Student: The target is an NYN domain-containing protein from Brucellaceae, and the binder is a nanobody of 126 residues. Here are both sequences, each numbered sequentially along its chain.
Target sequence: MPSTFHTQKCCVLLDGNYVDRLSRHLRFDFIQFQEFMNRRYLVSNYIYYSTVPYSDDEFPKRRLLDWLSYNGFIVREKFESRHQHRNRLDSSSDLSLDIAVCALETCDHLDGILFVTNDTDMLAAISELQRRSKWVALAGELGRSEIGISEDLRRAADLCLPIDAIFNDGLRERSPDPVAG
Starting nanobody: QVQLQESGGGLVQAGGSLRLSCAASGNTFSAYDMGWYRQAPGKERELVASILVSGITNYADSVKGRFTISRDNAKNTVYLQMNSLKPEDTAVYYCAAAIPEGPLGTTFYEEDVVYWGQGTQVTVSS

The predicted pose of the binder on its target:
Amino acid sequence: MPSTFHTQKCCVLLDGNYVDRLSRHLRFDFIQFQEFMNRRYLVSNYIYYSTVPYSDDEFPKRRLLDWLSYNGFIVREKFESRHQHRNRLDSSSDLSLDIAVCALETCDHLDGILFVTNDTDMLAAISELQRRSKWVALAGELGRSEIGISEDLRRAADLCLPIDAIFNDGLRERSPDPVAG
Amino acid sequence: QVQLQESGGGLVQAGGSLRLSCAASGNTFSAYDMGWYRQAPGKERELVASILVSGITNYADSVKGRFTISRDNAKNTVYLQMNSLKPEDTAVYYCAAAIPEGPLGTTFYEEDVVYWGQGTQVTVSS
Repeated sequence: MPSTFHTQKCCVLLDGNYVDRLSRHLRFDFIQFQEFMNRRYLVSNYIYYSTVPYSDDEFPKRRLLDWLSYNGFIVREKFESRHQHRNRLDSSSDLSLDIAVCALETCDHLDGILFVTNDTDMLAAISELQRRSKWVALAGELGRSEIGISEDLRRAADLCLPIDAIFNDGLRERSPDPVAG
Repeated sequence: QVQLQESGGGLVQAGGSLRLSCAASGNTFSAYDMGWYRQAPGKERELVASILVSGITNYADSVKGRFTISRDNAKNTVYLQMNSLKPEDTAVYYCAAAIPEGPLGTTFYEEDVVYWGQGTQVTVSS
């Protein structure tokens, strides 16, 4: 293992709504993500938060959630309220409160928390975790796009990991070995 | 995606100075630890200087006091100021971007490099 951070214990909390938005622009490889993180940290848990339709509306996501639960993720479901379902204009539920509570409830035995999110509502949770001497990392799209992690979040977190680089780590072209000159 | 392009190499007399630049295209430069490597003919590539996202800098013993690494996140550029150049500094210099070790990391590791530049030649004549 190359990093001195391998002794750092952390939990990884993923906002499934944000992961869905990222997946429109890149291939989110959950296995590569786990491999990247496990090489660098002692990851206690990978927890994936997802909204689930009020009734039988969203079947294809069920397959992903089942796969995740068999592949090293703890899946936590938040069912859309009947009001959200009736609106049909916006199916997303705010997962940030649930994620923040999880982080605050579990952090005592951890050195840090990594969030996969761009939601600025996480700023208060980041501040509180840091007050408790826990480092906070964010992983996501960097830059000025709708899915990008905002400058406010980037300044608040102890570290931002560019999500596309995580997936390039497993697919990057290695530099050739030096040749005798 | 980040593409790295070095510039500023060339021929210089011993005792002279050069400033290398490495411009990053893309929107994520500030999230990477940055390093300069060099490779002379017949030798292994070596890390010359690094600058972490935290601002911590490190230098190879052979260049301490002569080389200075800096970064300008607003311009997506990392620099290597090379003073008091010696013929043994002759090499191809490569810019590298690495995923940070962690929030408290102090070290640049080659195995964490995800992007390499194409290199720029520096030749120091006697």
What is the target, and what does the site look like?

Tutor: NYN domains are generally regarded as relatives of nuclease folds, though the sequence here may be only one domain of the protein. The site is mixed. Target residues Phe36, Trp135, Leu159 and Pro162 offer apolar surface, Arg40 is positive, and Glu141, Asp158 and Asp164 are negative. The flexible N-terminal stretch, Met1 to Gln8, lies alongside. The nanobody meets this surface mostly with CDR1 and CDR3. Every structure here, and every verdict on binding, is computed from models and not measured at the bench.

Student: The first mutant carries N27Q and Y32E, both in CDR1. How does it compare with the template, the starting design?

Tutor: It ranks worse, so the template stays. Tyr32 packs against the target's Pro162 and Ala165, whereas Glu32 makes only slight contact with Leu142 and Pro162. Gln27 loosens Asn27's packing on target Gly143, and the whole pose shifts. A likely reason is that a charged Glu suits this apolar patch less well than an aromatic ring, although the two substitutions are not separated.

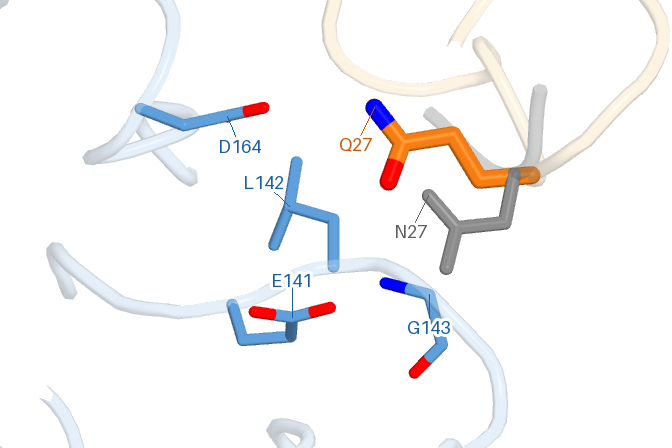
N27Q, with the old side chain in gray, the new one in orange, and target residues Glu141, Leu142, Gly143 and Asp164 in blue. Each close-up shows one of several predicted models, with close polar atoms joined by dashes; the text counts only contacts that most of the models share.

Student: Next come three CDR3 substitutions together: E101A, G102Q and E111D. What happens?

Tutor: This mutant is predicted to bind better and becomes the template. Glu101 packs on the target's Phe5. Ala101 instead packs on Phe36 and Arg40, and its backbone hydrogen-bonds to Tyr41. Gln102 brushes more target residues than Gly102 does, while Asp111 gives up Glu111's packing on Pro2. Perhaps a small, neutral Ala sits more easily beside Phe36, but the gain belongs to the trio.

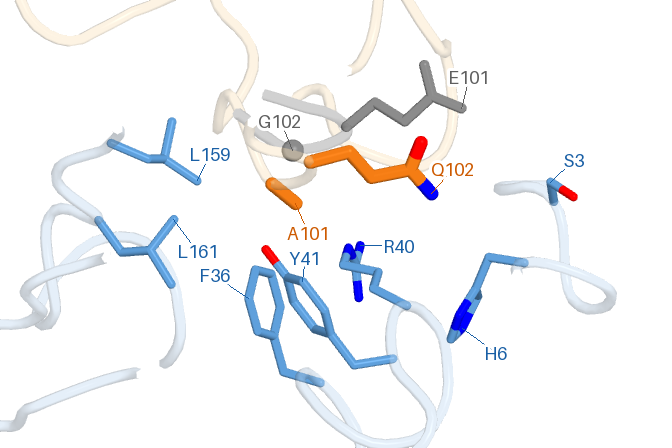
E101A and G102Q near target residues Phe36, Arg40, Tyr41 and Leu159.

Student: From that template, a mutant combines Q102V, E110I and D112Y, all in CDR3. Is it expected to help?

Tutor: It is expected to hurt, and badly; the template is kept. Asp112 forms a salt bridge with the target's Arg40, and Tyr112 can only pack on it. Val102 settles on Phe5 in place of Gln102's light, scattered contacts. Residue 110 has no steady target contact either way. The lost charge pairing at 112 may explain much of the drop, though no substitution is tested alone.

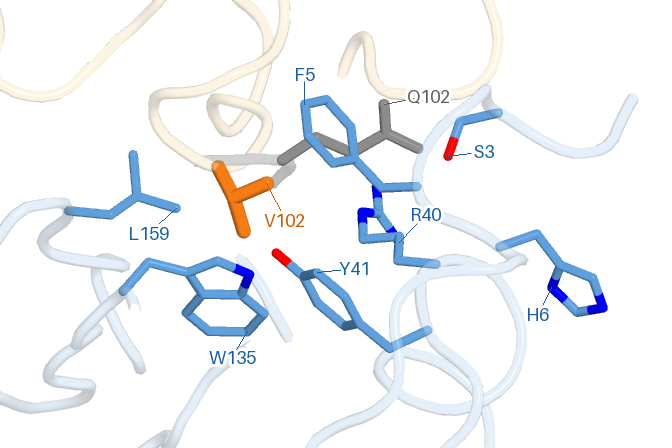
Q102V near target residues Phe5, Arg40, Tyr41 and Leu159.

Student: What about P100K, D112S and V113W, again in CDR3?

Tutor: Predicted affinity falls sharply, and the template stays. In it, Pro100 packs on the target's Leu159, Asp112 pairs with Arg40, and Val113 has no steady partner. The mutant's modelled pose is too uncertain for its contacts to be read. Uncharged Ser112 could not keep the salt bridge, which is one plausible cost among three changes.

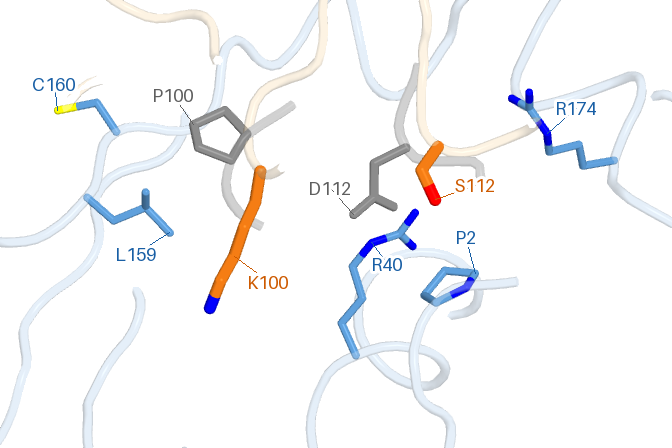
P100K and D112S, laid onto the earlier pose, near target residues Arg40 and Leu159.

Student: Now a single CDR1 substitution, T28S. Does it matter?

Tutor: Hardly: the mutant ranks about level with the template, which is not replaced. Thr28 and Ser28 both pack on the target's Leu142, and neighboring Asn27 picks up packing on Gly143. The two side chains are both small and carry a hydroxyl, so a near-tie is unsurprising.

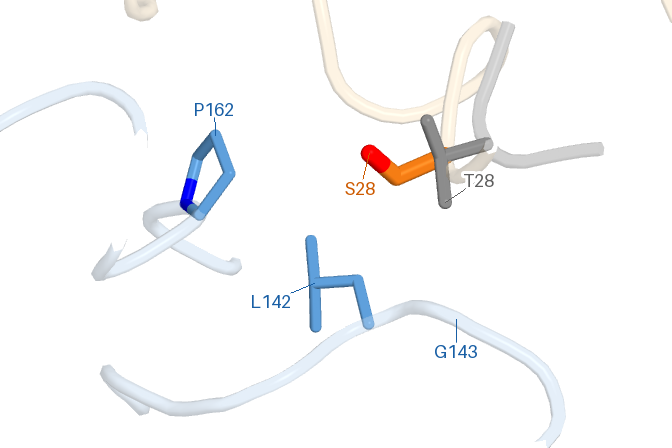
T28S near target residues Leu142, Gly143 and Pro162.

Student: Another single substitution, this time in CDR3: L104R. How does it fare?

Tutor: It is computed to be favorable, and Arg104 joins the template. Leu104 packs on the target's Trp135, while Arg104 forms a salt bridge with Asp158. Tyr109 of the binder also gains packing on Ser3. Since nothing else changes, the improvement can be assigned to this substitution, probably through the pairing of opposite charges.

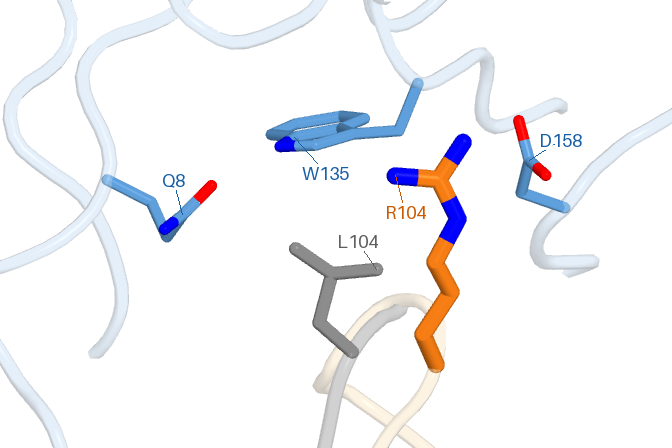
L104R near target residues Gln8, Trp135 and Asp158.

Student: On the updated template, P100L and V113Q come together in CDR3. Better or worse?

Tutor: Far worse, by prediction, so neither is kept. Pro100 packs on the target's Leu159 and Val113 touches nothing steadily, but the mutant is not placed reliably enough to show what replaces those contacts. The contacts therefore don't explain the fall, nor which substitution causes it.

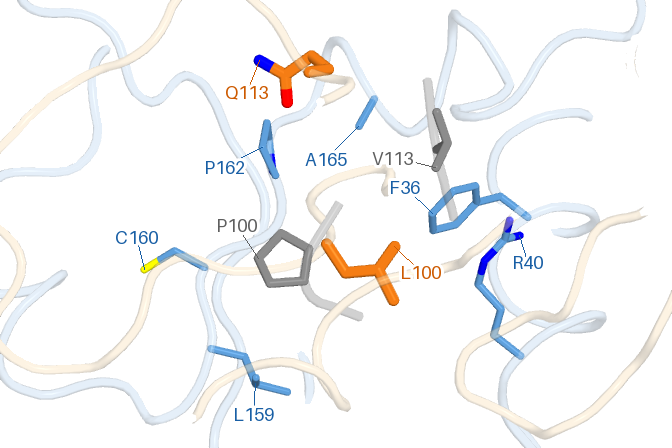
P100L and V113Q near target residues Phe36, Arg40, Leu159 and Pro162.

Student: Suppose three tyrosines enter CDR3 at once: Q102Y, R104Y and D111Y.

Tutor: The mutant is predicted to bind worse, and the template stands. Tyr102 actually gains a good deal: packing on the target's Phe5, Gln8 and Tyr41, and side-chain hydrogen bonds to the backbone of Thr4, Phe5 and Arg40. Tyr104 still hydrogen-bonds to Asp158 but, being neutral, cannot keep the salt bridge, a likely part of the cost. Tyr111 gives up Asp111's packing on Met1 and hydrogen bond to that residue's backbone, turning to Phe5 and Arg39.

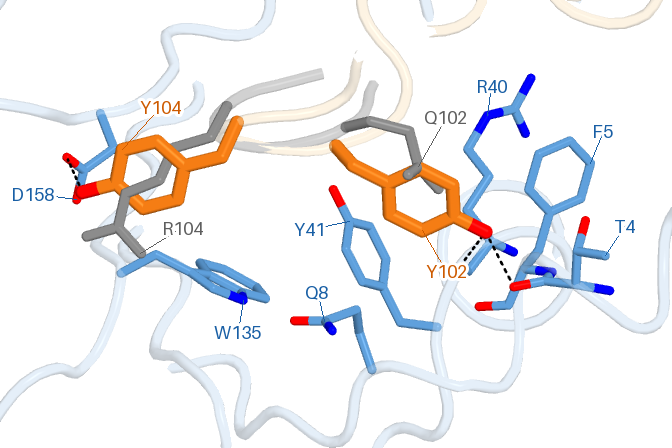
Q102Y and R104Y near target residues Phe5, Tyr41, Trp135 and Asp158.

Student: And Q102G, R104Y and D111E, at the same three CDR3 positions?

Tutor: This one also ranks worse and is set aside. Gly102 keeps only faint contact with the target's Tyr41 and Leu159. Tyr104 packs on Trp135 and no longer engages Asp158, and Glu111 loses Asp111's hold on Met1. Ala101 also loses its packing on Arg40 and its backbone bond to Tyr41. Losing the positive charge at 104 again offers a plausible reason, but the three changes remain entangled.

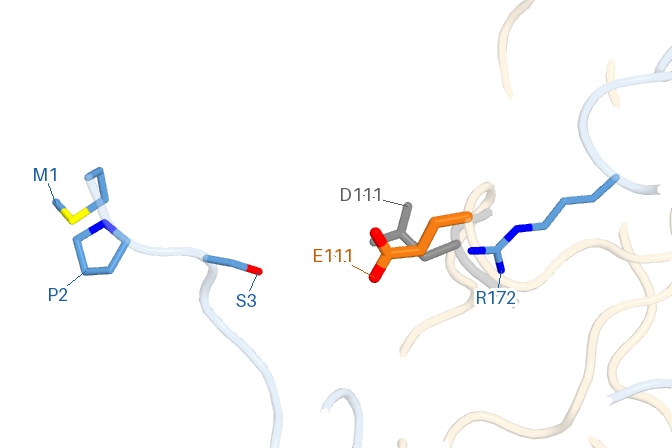
D111E near target residues Met1, Pro2, Ser3 and Arg172.

Student: Next, T28S returns in CDR1, paired with P100R in CDR3. What do the predictions say?

Tutor: Predicted affinity rises by a large margin, and both substitutions are carried forward. Pro100 packs on the target's Leu159. Arg100 hydrogen-bonds through its side chain to the backbone of Asp158, and through its own backbone to Tyr41. Ser28 packs on Leu142 and Pro162 and hydrogen-bonds to Asp164. The pose shifts too: Asn27 now bonds to Glu141, and Ile99 trades Phe36, Ala165 and Ile166 for Leu159 and a backbone bond to Arg40. T28S alone was neutral on an earlier template, so Arg100 probably matters more, perhaps because its long polar side chain can bond where Pro cannot.

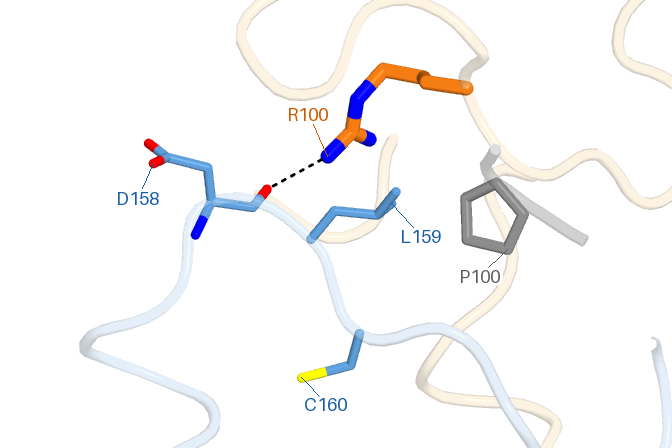
P100R near target residues Asp158, Leu159 and Cys160.

Student: With that as the template, a mutant takes three CDR1 substitutions: N27S, S28Y and A31V.

Tutor: It ranks worse, and the template holds. Ser27 loses Asn27's hydrogen bond to the target's Glu141 and its packing on Gly143. Tyr28 bonds to Glu141 itself but gives up Pro162 and Asp164. Val31 adds Leu142 to Ala31's packing on Pro162, yet Ser30 loses its hydrogen bond to Arg154. The extra bulk at 28 and 31 may disturb a snug fit, though the blame can't be divided.

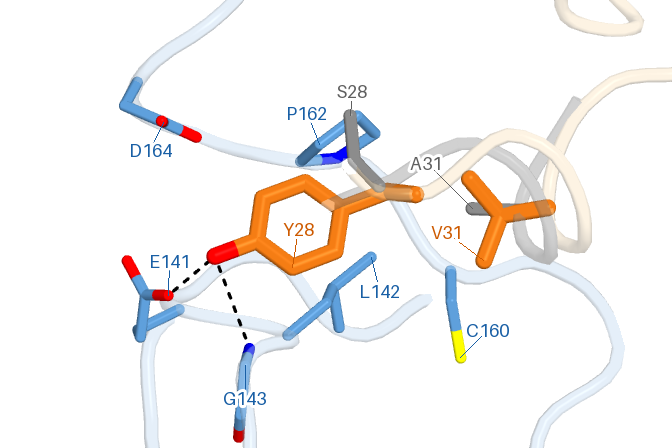
S28Y and A31V near target residues Glu141, Leu142, Pro162 and Asp164.

Student: How about S28T in CDR1 with R104D and Y109T in CDR3?

Tutor: That is computed to be strongly unfavorable, so the template is unchanged. Asp104 still lies against the target's Trp135 and Asp158, but the salt bridge is gone, and two negative charges now probably repel. Thr109 loses Tyr109's packing on Pro2 and Thr4. Thr28 keeps Pro162 but not Leu142 or the bond to Asp164, and Asn27 lets go of Glu141. No single change can be held responsible.

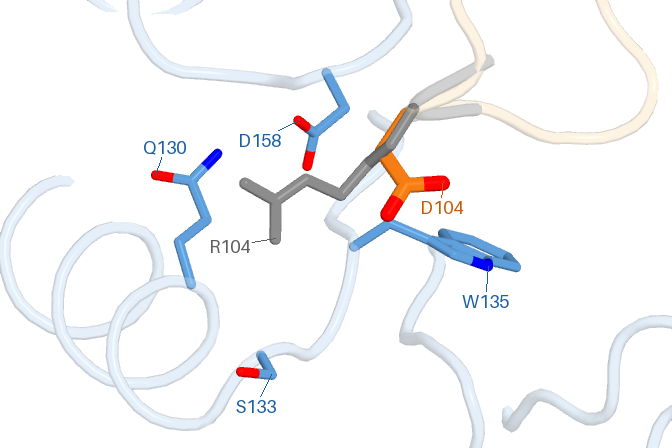
R104D near target residues Gln130, Ser133, Trp135 and Asp158.

Student: Then R100P, R104Y and D111E, all in CDR3?

Tutor: Predicted to bind far worse; none is adopted. Pro100 returns to packing on the target's Leu159, without Arg100's bonds to Tyr41 and the Asp158 backbone. Tyr104 hydrogen-bonds to Asp158 but forms no salt bridge, and Glu111 only grazes Ser3, where Asp111 packs and hydrogen-bonds. The pose shifts, and CDR1 loses its bonds to Glu141 and Asp164. Removing two positive charges near Asp158 is a reasonable explanation, with Glu111 as a possible contributor.

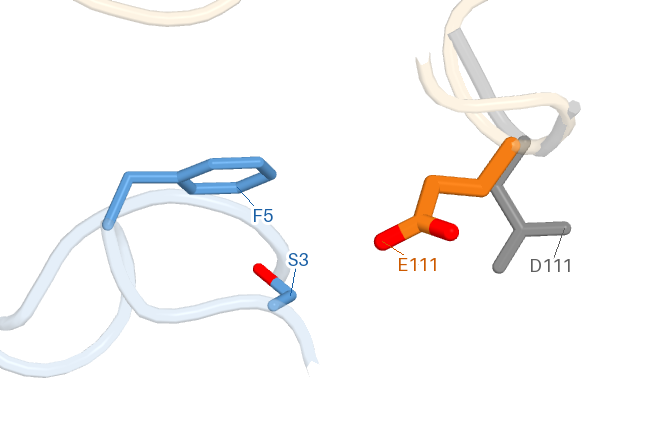
D111E, with the old binder laid onto the new pose, near target residues Ser3 and Phe5.

Student: A31I stands alone, in CDR1. Does a larger apolar side chain help there?

Tutor: No, it is expected to hurt considerably, and Ala31 stays. Ile31 packs on the target's Leu142 as well as Pro162, the residue Ala31 already touches. Meanwhile Asn27 loses both Glu141 and Gly143, and Ser28 loses Pro162. The added bulk probably crowds its neighbors out of place, and here the substitution is isolated.

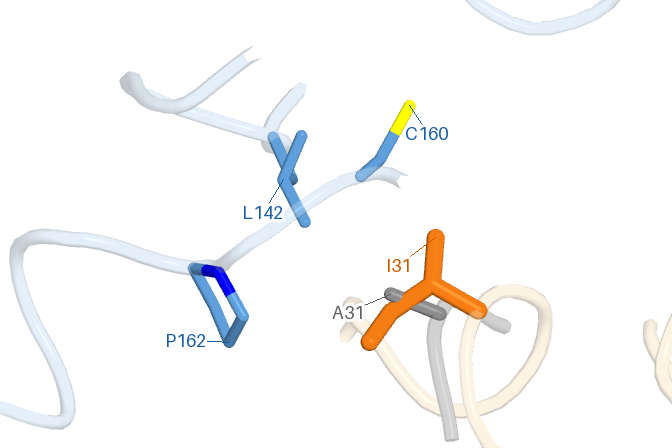
A31I near target residues Leu142, Cys160 and Pro162.

Student: S28T and Y32F in CDR1 join Q102G in CDR3. What is the result?

Tutor: The mutant ranks far worse, leaving the template in place. There, Ser28 bonds to the target's Asp164, Tyr32 packs on Pro162 and Ala165, and Gln102 packs on Thr4 and Gln8 while bonding to Thr7. The mutant's own contacts can't be trusted, as its placement is unsure. Gly102 has no side chain to replace Gln102's contacts, a probable loss, but the shares of the other two are unknown.

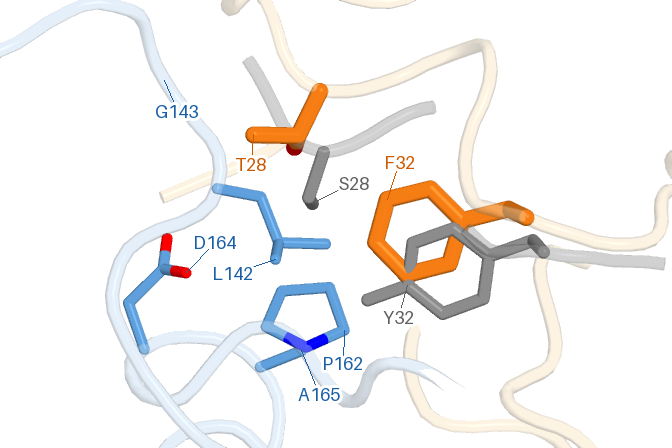
S28T and Y32F near target residues Leu142, Pro162, Asp164 and Ala165.

Student: Y32N in CDR1 with E110D in CDR3?

Tutor: Predicted affinity drops steeply, and the template remains. Tyr32 covers the target's Pro162 and Ala165, and Glu110 hydrogen-bonds to Ser175. The model gives no dependable placement for the mutant. Small, polar Asn is probably a poor substitute for an aromatic ring on that apolar patch, though E110D may contribute.

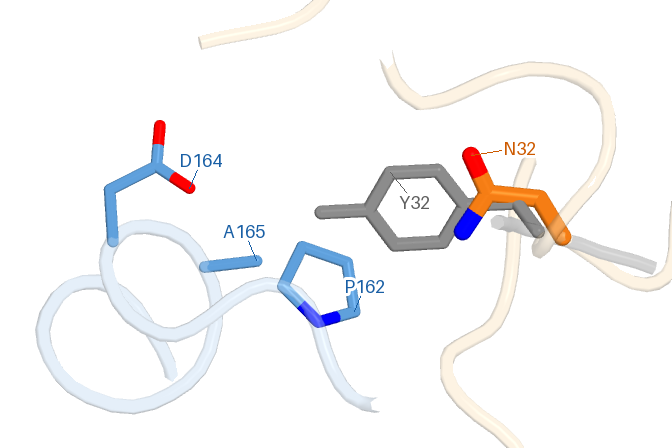
Y32N near target residues Pro162, Asp164 and Ala165.

Student: One CDR3 substitution by itself: P103F. Would an aromatic ring suit the spot?

Tutor: Not according to the predictions: it is far less favorable, and Pro103 is retained. Pro103 packs on the target's Tyr41, Trp135 and Leu159, while Phe103 keeps Trp135, adds Asp158 and loses the other two. The pose shifts, costing Ser28 its contacts with Pro162 and Asp164, and Ile99 its backbone bond to Arg40. Phe is probably too bulky for this position.

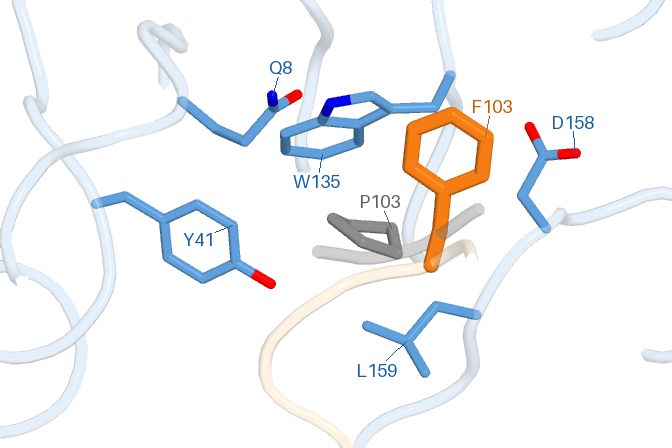
P103F near target residues Tyr41, Trp135, Asp158 and Leu159.

Student: And D112R with V113K, near the end of CDR3?

Tutor: It is computed to be highly unfavorable, and the template is kept. Asp112 hydrogen-bonds to the target's Thr4, and Val113 lies lightly near Glu173. The mutant has no trustworthy pose to compare. Reversing the charge at 112 may be costly with Arg40 nearby, but the contacts can't settle it.

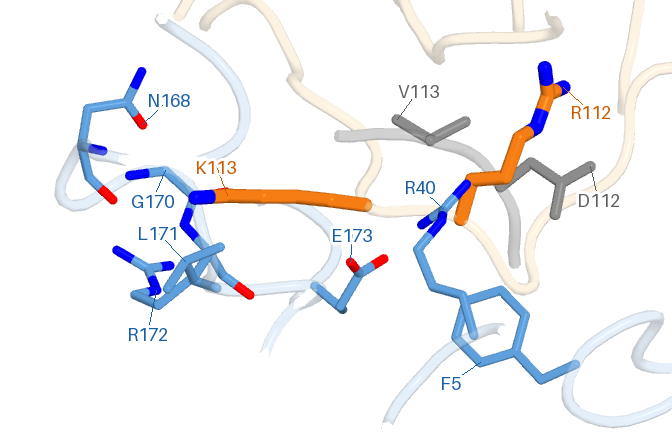
D112R and V113K, laid onto the earlier pose, near target residues Phe5, Arg40 and Glu173.

Student: So which design ends up best?

Tutor: The template that gained T28S and P100R. It also carries E101A, G102Q, L104R and E111D, and it ranks far better than the starting nanobody, with a confidently modelled interface.
Best design: QVQLQESGGGLVQAGGSLRLSCAASGNSFSAYDMGWYRQAPGKERELVASILVSGITNYADSVKGRFTISRDNAKNTVYLQMNSLKPEDTAVYYCAAAIRAQPRGTTFYEDDVVYWGQGTQVTVSS

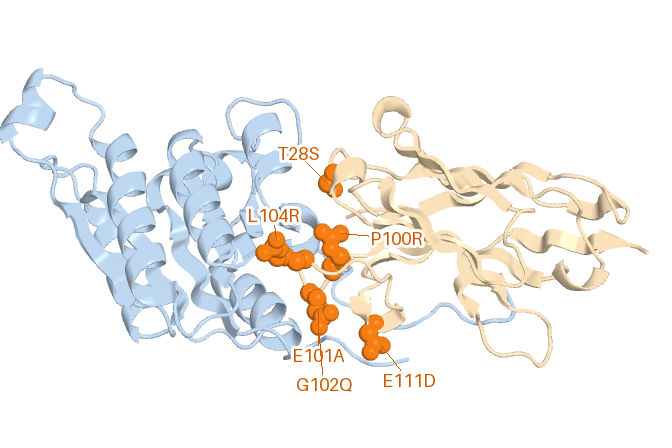
The whole final complex, with the target in pale blue, the binder in pale orange, and the side chains that differ from the start as orange spheres.

Student: What, then, does this target want from a binder?

Tutor: The predictions favor positive charge facing the target's Asp158. Arg104 is the clearest case, since L104R helps alone and every mutant replacing Arg104 ranks worse, albeit in company. Arg100 looks valuable too, but Lys100 appears only in a failed combination, so Arg's benefit shouldn't be assumed to extend to Lys.

CDR1 needs a close, modest fit. Keep Ala31 small, because Ile31 alone is costly. Keep Tyr32 over Pro162 and Ala165; Glu, Asn and Phe all appear in worse mutants, though never alone. Asn27 and small Ser28 serve the polar rim at Glu141 and Asp164, but Ser and Thr at 28 are nearly equal in the one direct comparison.

In CDR3, compact Pro103 suits the surface formed by Tyr41, Trp135 and Leu159, and Phe there is unfavorable. Gln102 and Asp111 reach the target's N-terminal stretch, and their tested replacements all rank worse, always in combinations. Asp112 is best left acidic, and Val113 unchanged, with the same caution. At the edge, framework residues Arg45 and Trp116 engage the region around Ser175.

What to avoid is extra bulk at 31 or 103, and negative charge facing Asp158. More contacts don't guarantee a better prediction, as the three-tyrosine mutant shows. Whether any of these designs really binds remains unknown.